# Mutating a nanobody against a bacterial cold-shock protein

Target, a bacterial cold-shock protein: MRRRGNLTGTVKWFNNKKGYGFIGREDGPDVFVHYSAILEEGYRSLSEGDFVEFDIVTGPKGPQAANVTKKKD

Starting nanobody (both chains numbered sequentially): QVKLQQSGGGLVQPGGSLRLSCAASESLSSFIGLGWYRQAPGNQRELVATITIQGFIKYADSVKGRFTISRDNAKNTVYLQMNNLEPGDTAVYYCNLDRLLSRSRTPEYWGQGTQVTVSS

Predicted structure:
Amino acid sequence: MRRRGNLTGTVKWFNNKKGYGFIGREDGPDVFVHYSAILEEGYRSLSEGDFVEFDIVTGPKGPQAANVTKKKD
Amino acid sequence: QVKLQQSGGGLVQPGGSLRLSCAASESLSSFIGLGWYRQAPGNQRELVATITIQGFIKYADSVKGRFTISRDNAKNTVYLQMNNLEPGDTAVYYCNLDRLLSRSRTPEYWGQGTQVTVSS
Repeated sequence: MRRRGNLTGTVKWFNNKKGYGFIGREDGPDVFVHYSAILEEGYRSLSEGDFVEFDIVTGPKGPQAANVTKKKD
Repeated sequence: QVKLQQSGGGLVQPGGSLRLSCAASESLSSFIGLGWYRQAPGNQRELVATITIQGFIKYADSVKGRFTISRDNAKNTVYLQMNNLEPGDTAVYYCNLDRLLSRSRTPEYWGQGTQVTVSS
């Protein structure tokens, strides 16, 4: 169980057709992200280098991103 | 080298159903993403459905509610159940598996393709 708001990271890669990728973090391991975790309206996509805010939740195969939003520095 | 063997497919009337199978030569747990693509003559290959090792599923809008992707880890097989088929579903269907070698490297593997034809 668990969640925390306001973690930040940088998208390492994201395959927009398949809808998944990884977010890199300075303070922990890379985190799996699926497009369904993206909160922004419209086209849910990420690009390498995007700065994001997110939560980590426990998924069936370990930690994964939730409530992902793109941020400006 | 991973080998993918597809089966299923064929000719079906509109409104009919087919189930496609894709058997992998190794455990499906080696892959981060499993999916189905299709290509009709004269068109580019398009995504139909994916399922990730984490359990997330994505469908193309044109197949939502009609197609279901699933897997059987004991048989190392990915399935695509296709219901309420329409002539626009006519295409060669390919399974596609992504192996995660590192957080930045995801080599992919393709099945040989199987024809699905929906007669009007």

All structures and outcomes here come from computational predictions of the binding interface, not from measurement.

## Trial 1: T52Y + L100M

What happens with tyrosine at CDR2 position 52 and methionine at CDR3 position 100?

Prediction: The pair underperforms the starting design in silico. Binder Thr52 rests against target Tyr20 and Phe32, and binder Leu100 against target Phe22. The variant cannot be placed reliably. Tyrosine may crowd this aromatic surface, but either mutation could be responsible.

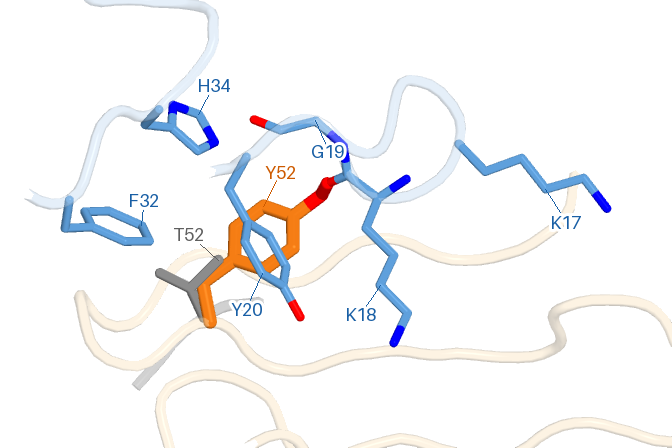
T52Y near target Tyr20 and Phe32, with the old side chain gray, the new one orange and target residues blue. Dashes in these pictures mark polar contacts in a single prediction; some don't hold up in repeat predictions, and the text doesn't count them.

## Trial 2: T50V

How does valine compare with the binder's Thr50 in CDR2?

Prediction: It matches the starting design in silico and is not kept. Threonine only grazes target Lys18. Valine, with a methyl replacing the hydroxyl, sits more fully against that lysine, to no evident benefit.

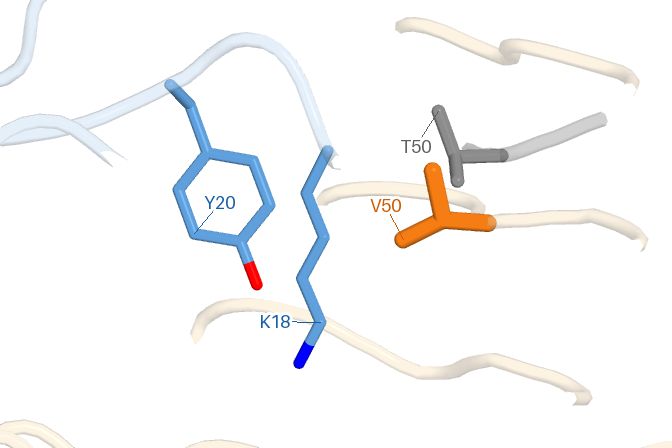
T50V beside target Lys18 and Tyr20.

## Trial 3: S104Y

What does an aromatic ring do at CDR3 position 104?

Prediction: This variant underperforms in silico and is dropped. Binder Ser104 makes no consistent contact with the target here, yet tyrosine leaves the binding mode uncertain. Lost contacts cannot explain this, though the loop may have little room for a ring.

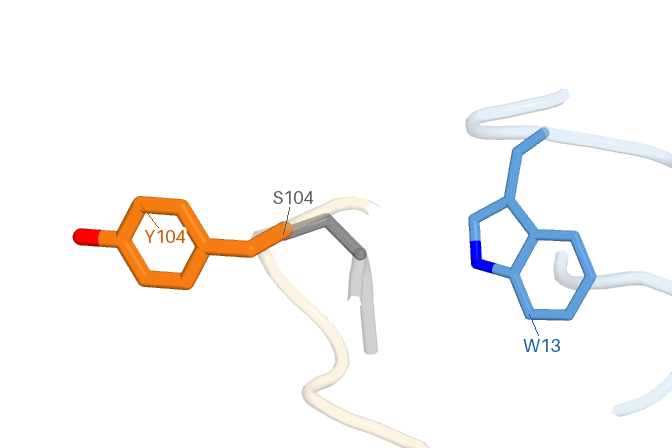
S104Y near target Trp13.

## Trial 4: I57N

What follows when the binder's Ile57 in CDR2 becomes polar?

Prediction: In silico, asparagine underperforms isoleucine. Ile57 has no regular contact with the target, so the interface does not explain why the variant's placement becomes unreliable. Its hydrophobic side chain may support the nanobody's own structure.

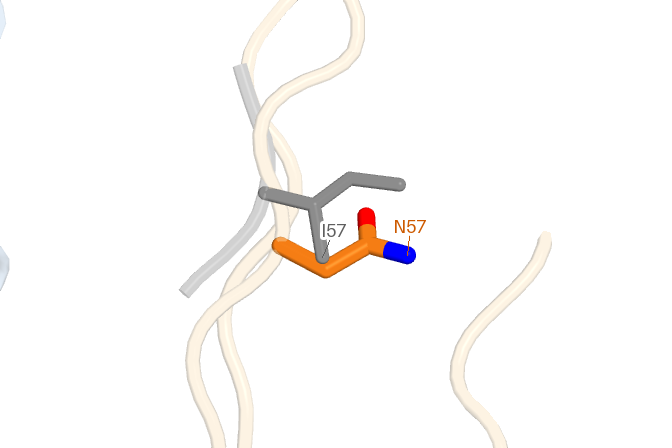
I57N, with no target residue close enough to be drawn.

## Trial 5: R103K + E108L

How does CDR3 respond to lysine at 103 and leucine at 108?

Prediction: The combination underperforms in silico, so the starting design stays. Binder Arg103 lies against target Asp30 and makes a backbone hydrogen bond to target Trp13, while binder Glu108 forms a salt bridge with target Lys18. The variant has no dependable pose. Leucine cannot form that bridge, a plausible but unisolated cause.

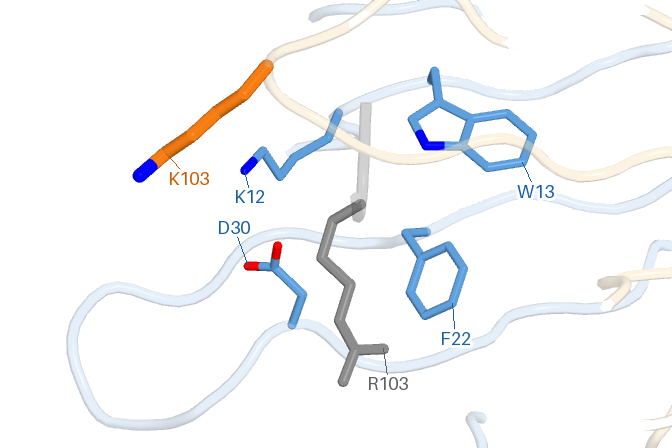
R103K near target Trp13 and Asp30, with the variant laid onto the earlier design's pose.

## Trial 6: F56N + R103N

What do asparagines at CDR2 position 56 and CDR3 position 103 bring?

Prediction: Together they outperform the starting design in silico, giving a new best design so far. Where binder Phe56 touches target Phe32, His34 and Gln64, Asn56 keeps only His34. Binder Asn103 merely brushes target Trp13, giving up arginine's hydrogen bond there and its contact with target Asp30.

The gains lie elsewhere. Binder Thr50 hydrogen-bonds to the backbone of target Lys18, and binder Gln54 bonds to the backbone of target Gly62 and meets target Gln64. Smaller side chains may let CDR2 settle closer, though neither mutation can be credited alone.

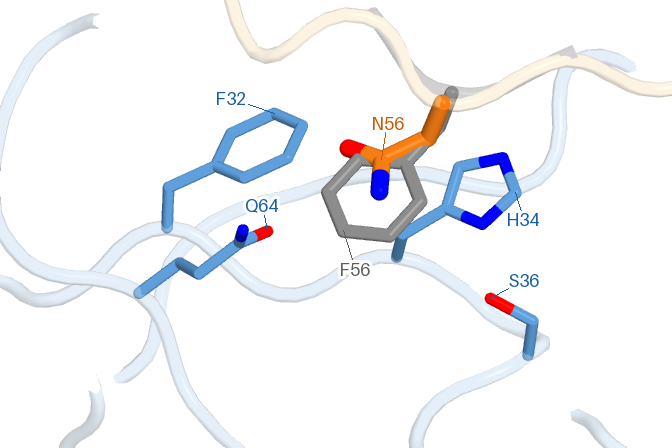
F56N near target Phe32, His34 and Gln64.

## Trial 7: I32V + Q54K

What comes of valine at CDR1 position 32 with lysine at CDR2 position 54?

Prediction: The pair heavily underperforms the best design so far in silico. Binder Ile32 covers target Tyr20, Phe22 and Phe32, and binder Gln54 hydrogen-bonds to the backbone of target Lys61 and Gly62. No reliable complex emerges for the variant. Valine offers less hydrophobic surface, and lysine puts positive charge near target Lys61, so either could hurt.

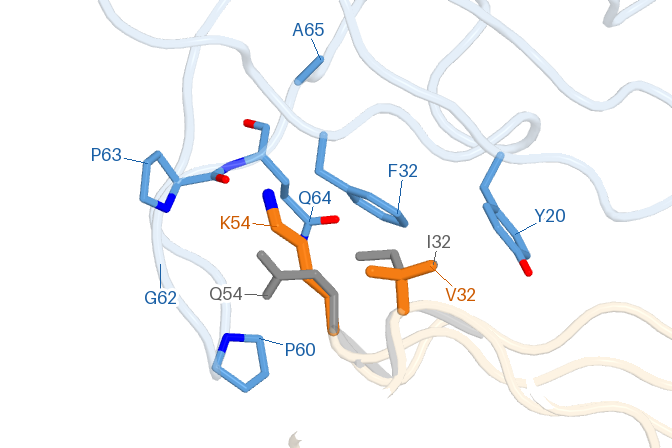
I32V + Q54K near target Tyr20, Phe32 and Gln64, with the variant laid onto the earlier design's pose.

## Trial 8: Q54F

How does phenylalanine fare in place of the binder's Gln54?

Prediction: It is on a par with the best design so far in silico and is not adopted. Glutamine's hydrogen bonds disappear, but the ring lies along target Phe32 and Lys61 through Gln64, and binder Asn56 gains a hydrogen bond to target Gln64. These gains seem to offset the loss.

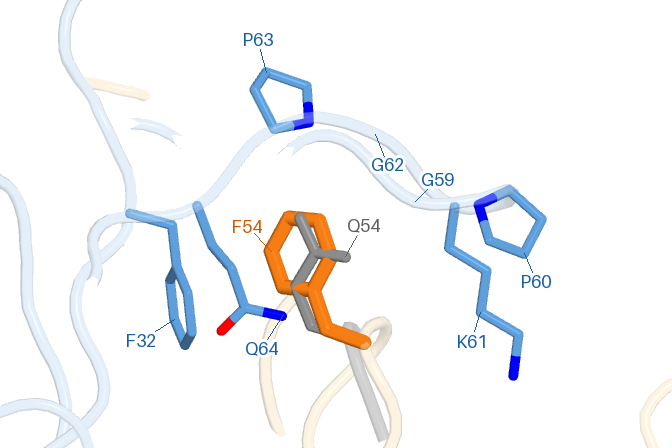
Q54F beside target Phe32 and residues Gly59 to Gln64.

## Trial 9: N96D

What does a negative charge do at CDR3 position 96?

Prediction: The variant holds level in silico, and Asn96 stays. The binder's hydrogen bond to target Lys18 becomes a salt bridge. That lysine already pairs with binder Asp98 and Glu108, so another acid may add little.

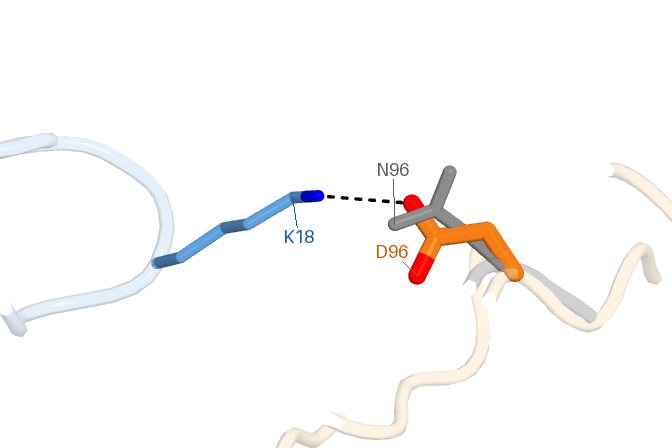
N96D beside target Lys18.

## Trial 10: D98N

What if the binder's Asp98 in CDR3 becomes its neutral amide?

Prediction: Asparagine underperforms by a wide margin in silico. Asp98 forms a salt bridge with target Lys18 and a hydrogen bond with target Tyr20, and the variant's pose is uncertain. Because asparagine is nearly the same size, the charge is probably what matters.

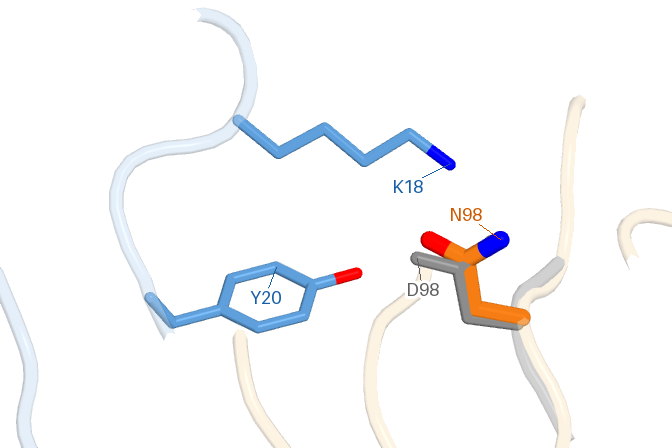
D98N near target Lys18 and Tyr20, with the variant laid onto the earlier design's pose.

## Trial 11: D98S

How does a small hydroxyl side chain do at binder position 98?

Prediction: Serine also falls far short, underperforming aspartate in silico. Again the nanobody cannot be placed with confidence. Shorter and uncharged, serine seems poorly suited to linking target Lys18 and Tyr20 as the carboxylate does.

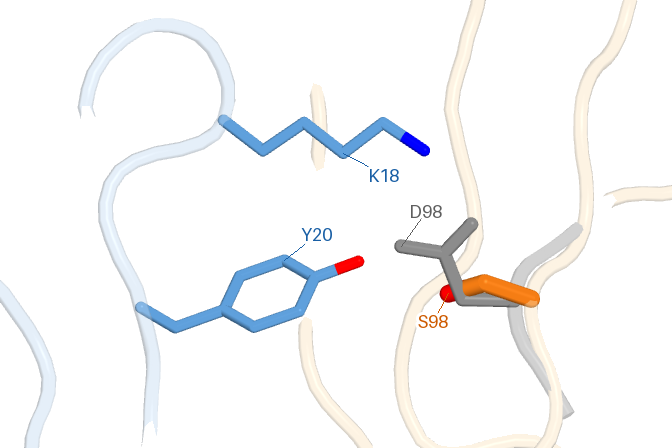
D98S near target Lys18 and Tyr20, with the variant laid onto the earlier design's pose.

## Trial 12: K58T + D98Q

What about threonine at CDR2 position 58 with glutamine at CDR3 position 98?

Prediction: This variant greatly underperforms in silico and is discarded. Binder Lys58 hydrogen-bonds to the backbone of target Asn16 and Lys17 and rests on Tyr35 in the target's helix, a long reach for threonine. The new pose is unresolved. Losing Asp98's charge could suffice, leaving the effect of K58T unknown.

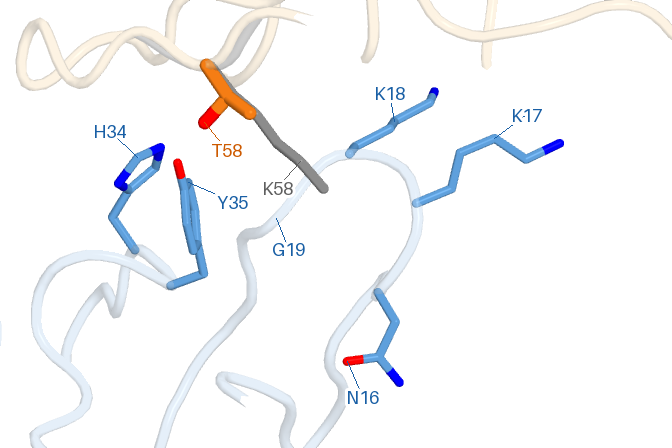
K58T near target Asn16, Lys17 and Tyr35, with the variant laid onto the earlier design's pose.

## Trial 13: I53F

What changes with an aromatic ring at CDR2 position 53?

Prediction: Phenylalanine outperforms isoleucine in silico, and this becomes the best design so far. Binder Ile53 touches only Lys61 in a target loop. Phe53 keeps that contact and reaches Phe32 on a target strand, probably burying more of its exposed ring.

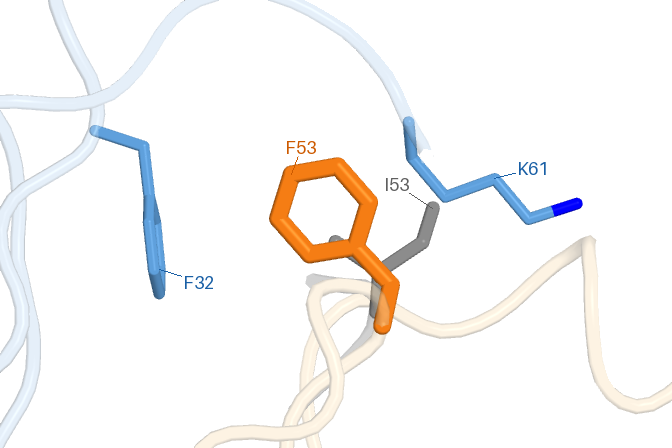
I53F beside target Phe32 and Lys61.

## Trial 14: F53M + E108S

How do methionine at CDR2 position 53 and serine at CDR3 position 108 compare?

Prediction: They underperform the best design so far in silico. Binder Met53 still meets target Phe32 and Lys61, and binder Ile32 gains contact with target Tyr20. However, binder Ser108 only skims target Lys18, where glutamate forms a salt bridge. The missing bridge is a likely cost, but losing the ring may also matter.

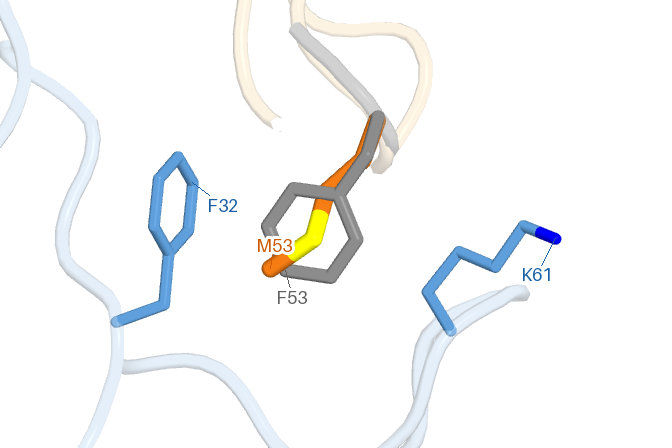
F53M beside target Phe32 and Lys61.

## Trial 15: I32T

What happens when the binder's Ile32 in CDR1 becomes threonine?

Prediction: The mutation underperforms in silico and is set aside. Isoleucine lies against target Phe22 and Phe32, whereas threonine meets Tyr20 and Phe32. Binder Ser102 gains contacts with target Phe22 and Asp30, but binder Thr50 and Asp98 no longer press against target Lys18. A smaller, polar residue appears to suit this aromatic patch less well.

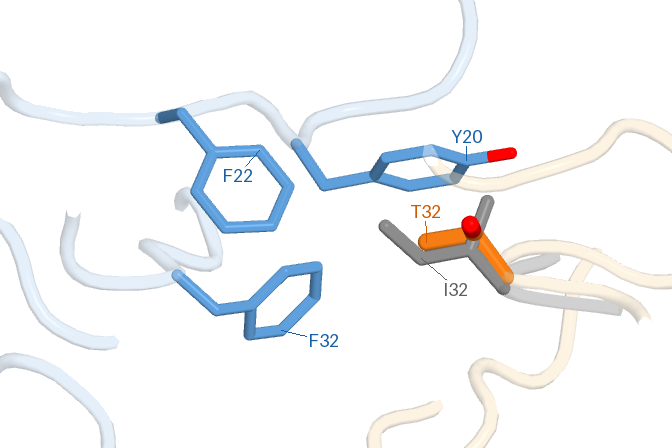
I32T among target Tyr20, Phe22 and Phe32.

## Trial 16: T50V + P107E

What does valine at CDR2 position 50 do alongside glutamate at CDR3 position 107?

Prediction: The pair outperforms the best design so far in silico and replaces it. Binder Val50 trades threonine's contact and hydrogen bond with target Lys18 for nonpolar contact with target Tyr20. Binder Ile32 also shifts to Tyr20, leaving target Phe22 and Phe32.

Neither proline nor glutamate at 107 consistently touches the target, so any effect there may come from loop flexibility or charge. T50V alone makes no difference in trial 2, but that background differs, so the credit remains shared.

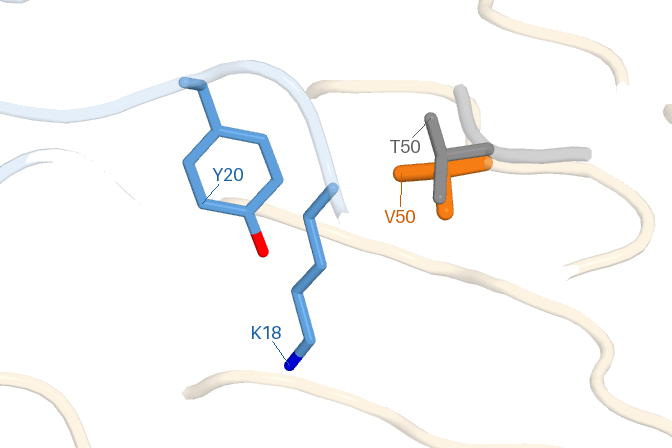
T50V beside target Lys18 and Tyr20.

## Trial 17: S104D

What does aspartate do at CDR3 position 104?

Prediction: It performs about equally in silico and is not kept. Binder Ser104 now touches target Phe22 and hydrogen-bonds to target Asp30 and, through a backbone bond, Trp13. Aspartate instead forms a salt bridge with target Lys12 but sits near the like charge of Asp30. Meanwhile, binder Val50 moves from target Tyr20 to Lys18, and framework Tyr37 loses target Lys17. Gains and losses appear to cancel.

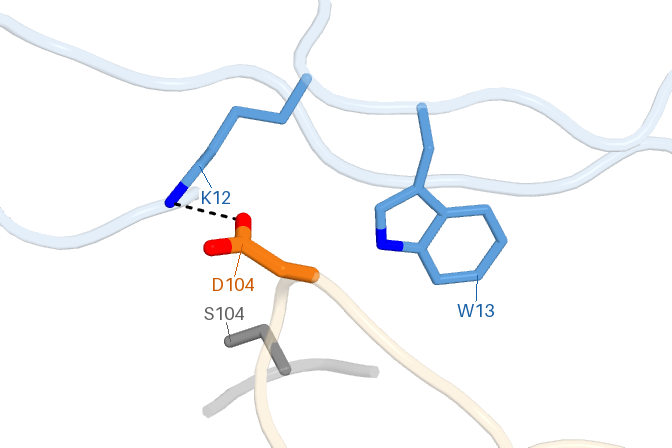
S104D near target Lys12 and Trp13, with the old binder laid onto the new pose.

## Trial 18: L100F + T106D

How does CDR3 fare with phenylalanine at 100 and aspartate at 106?

Prediction: In silico, the pair underperforms the best design so far. Binder Phe100 meets target Phe22 just as leucine does, while binder Asp106 loses threonine's contact with target Trp13. That loss may explain the decline, though the mutations are not tested separately.

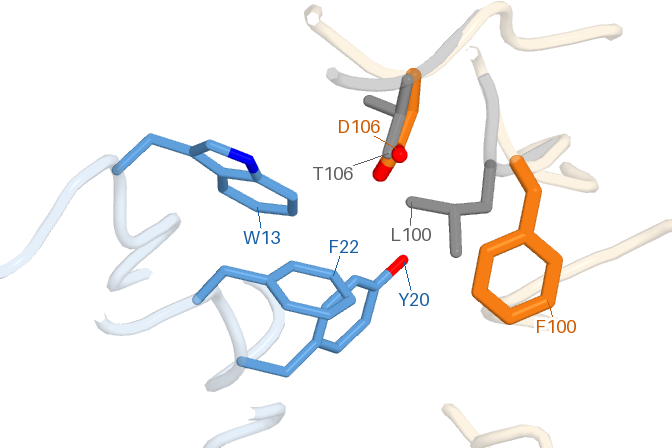
L100F + T106D near target Trp13, Tyr20 and Phe22.

## The final design

The overall best, from trial 16, carries T50V + I53F + F56N + R103N + P107E. It far outperforms the starting design in silico, with a confidently predicted interface.

Final sequence: QVKLQQSGGGLVQPGGSLRLSCAASESLSSFIGLGWYRQAPGNQRELVAVITFQGNIKYADSVKGRFTISRDNAKNTVYLQMNNLEPGDTAVYYCNLDRLLSNSRTEEYWGQGTQVTVSS

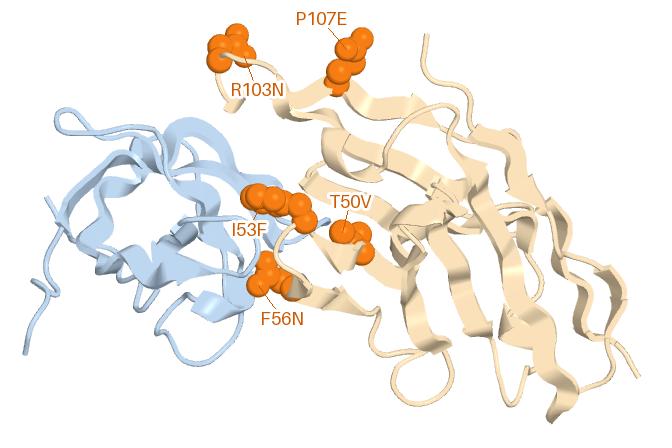
The final complex, with the target pale blue, the binder pale orange and side chains that differ from the start as orange spheres.

## What does this target want from a binder?

The predictions favor an acid at binder position 98, linking target Lys18 and Tyr20. Binder Glu108 and Asn96 also engage that lysine, though an extra charge at 96 adds no clear benefit.

On the target's aromatic face, they favor largely hydrophobic partners: binder Ile32 and Val50 at Tyr20, Thr52 at Tyr20 and Phe32, Phe53 at Phe32, Leu100 at Phe22 and Thr106 at Trp13. Binder position 54 accepts glutamine or phenylalanine beside the target's Lys61 loop, and binder Lys58 reaches the backbone of target Asn16 and Lys17. Asparagines at binder 56 and 103 are favored as a pair, as is Glu107 with Val50.

The predictions argue most strongly against neutralizing binder Asp98, and also against threonine at 32, asparagine at 57 and tyrosine at 104. Replacing Glu108, enlarging Thr52 and placing lysine at 54 look risky too, but that evidence comes only from paired mutations.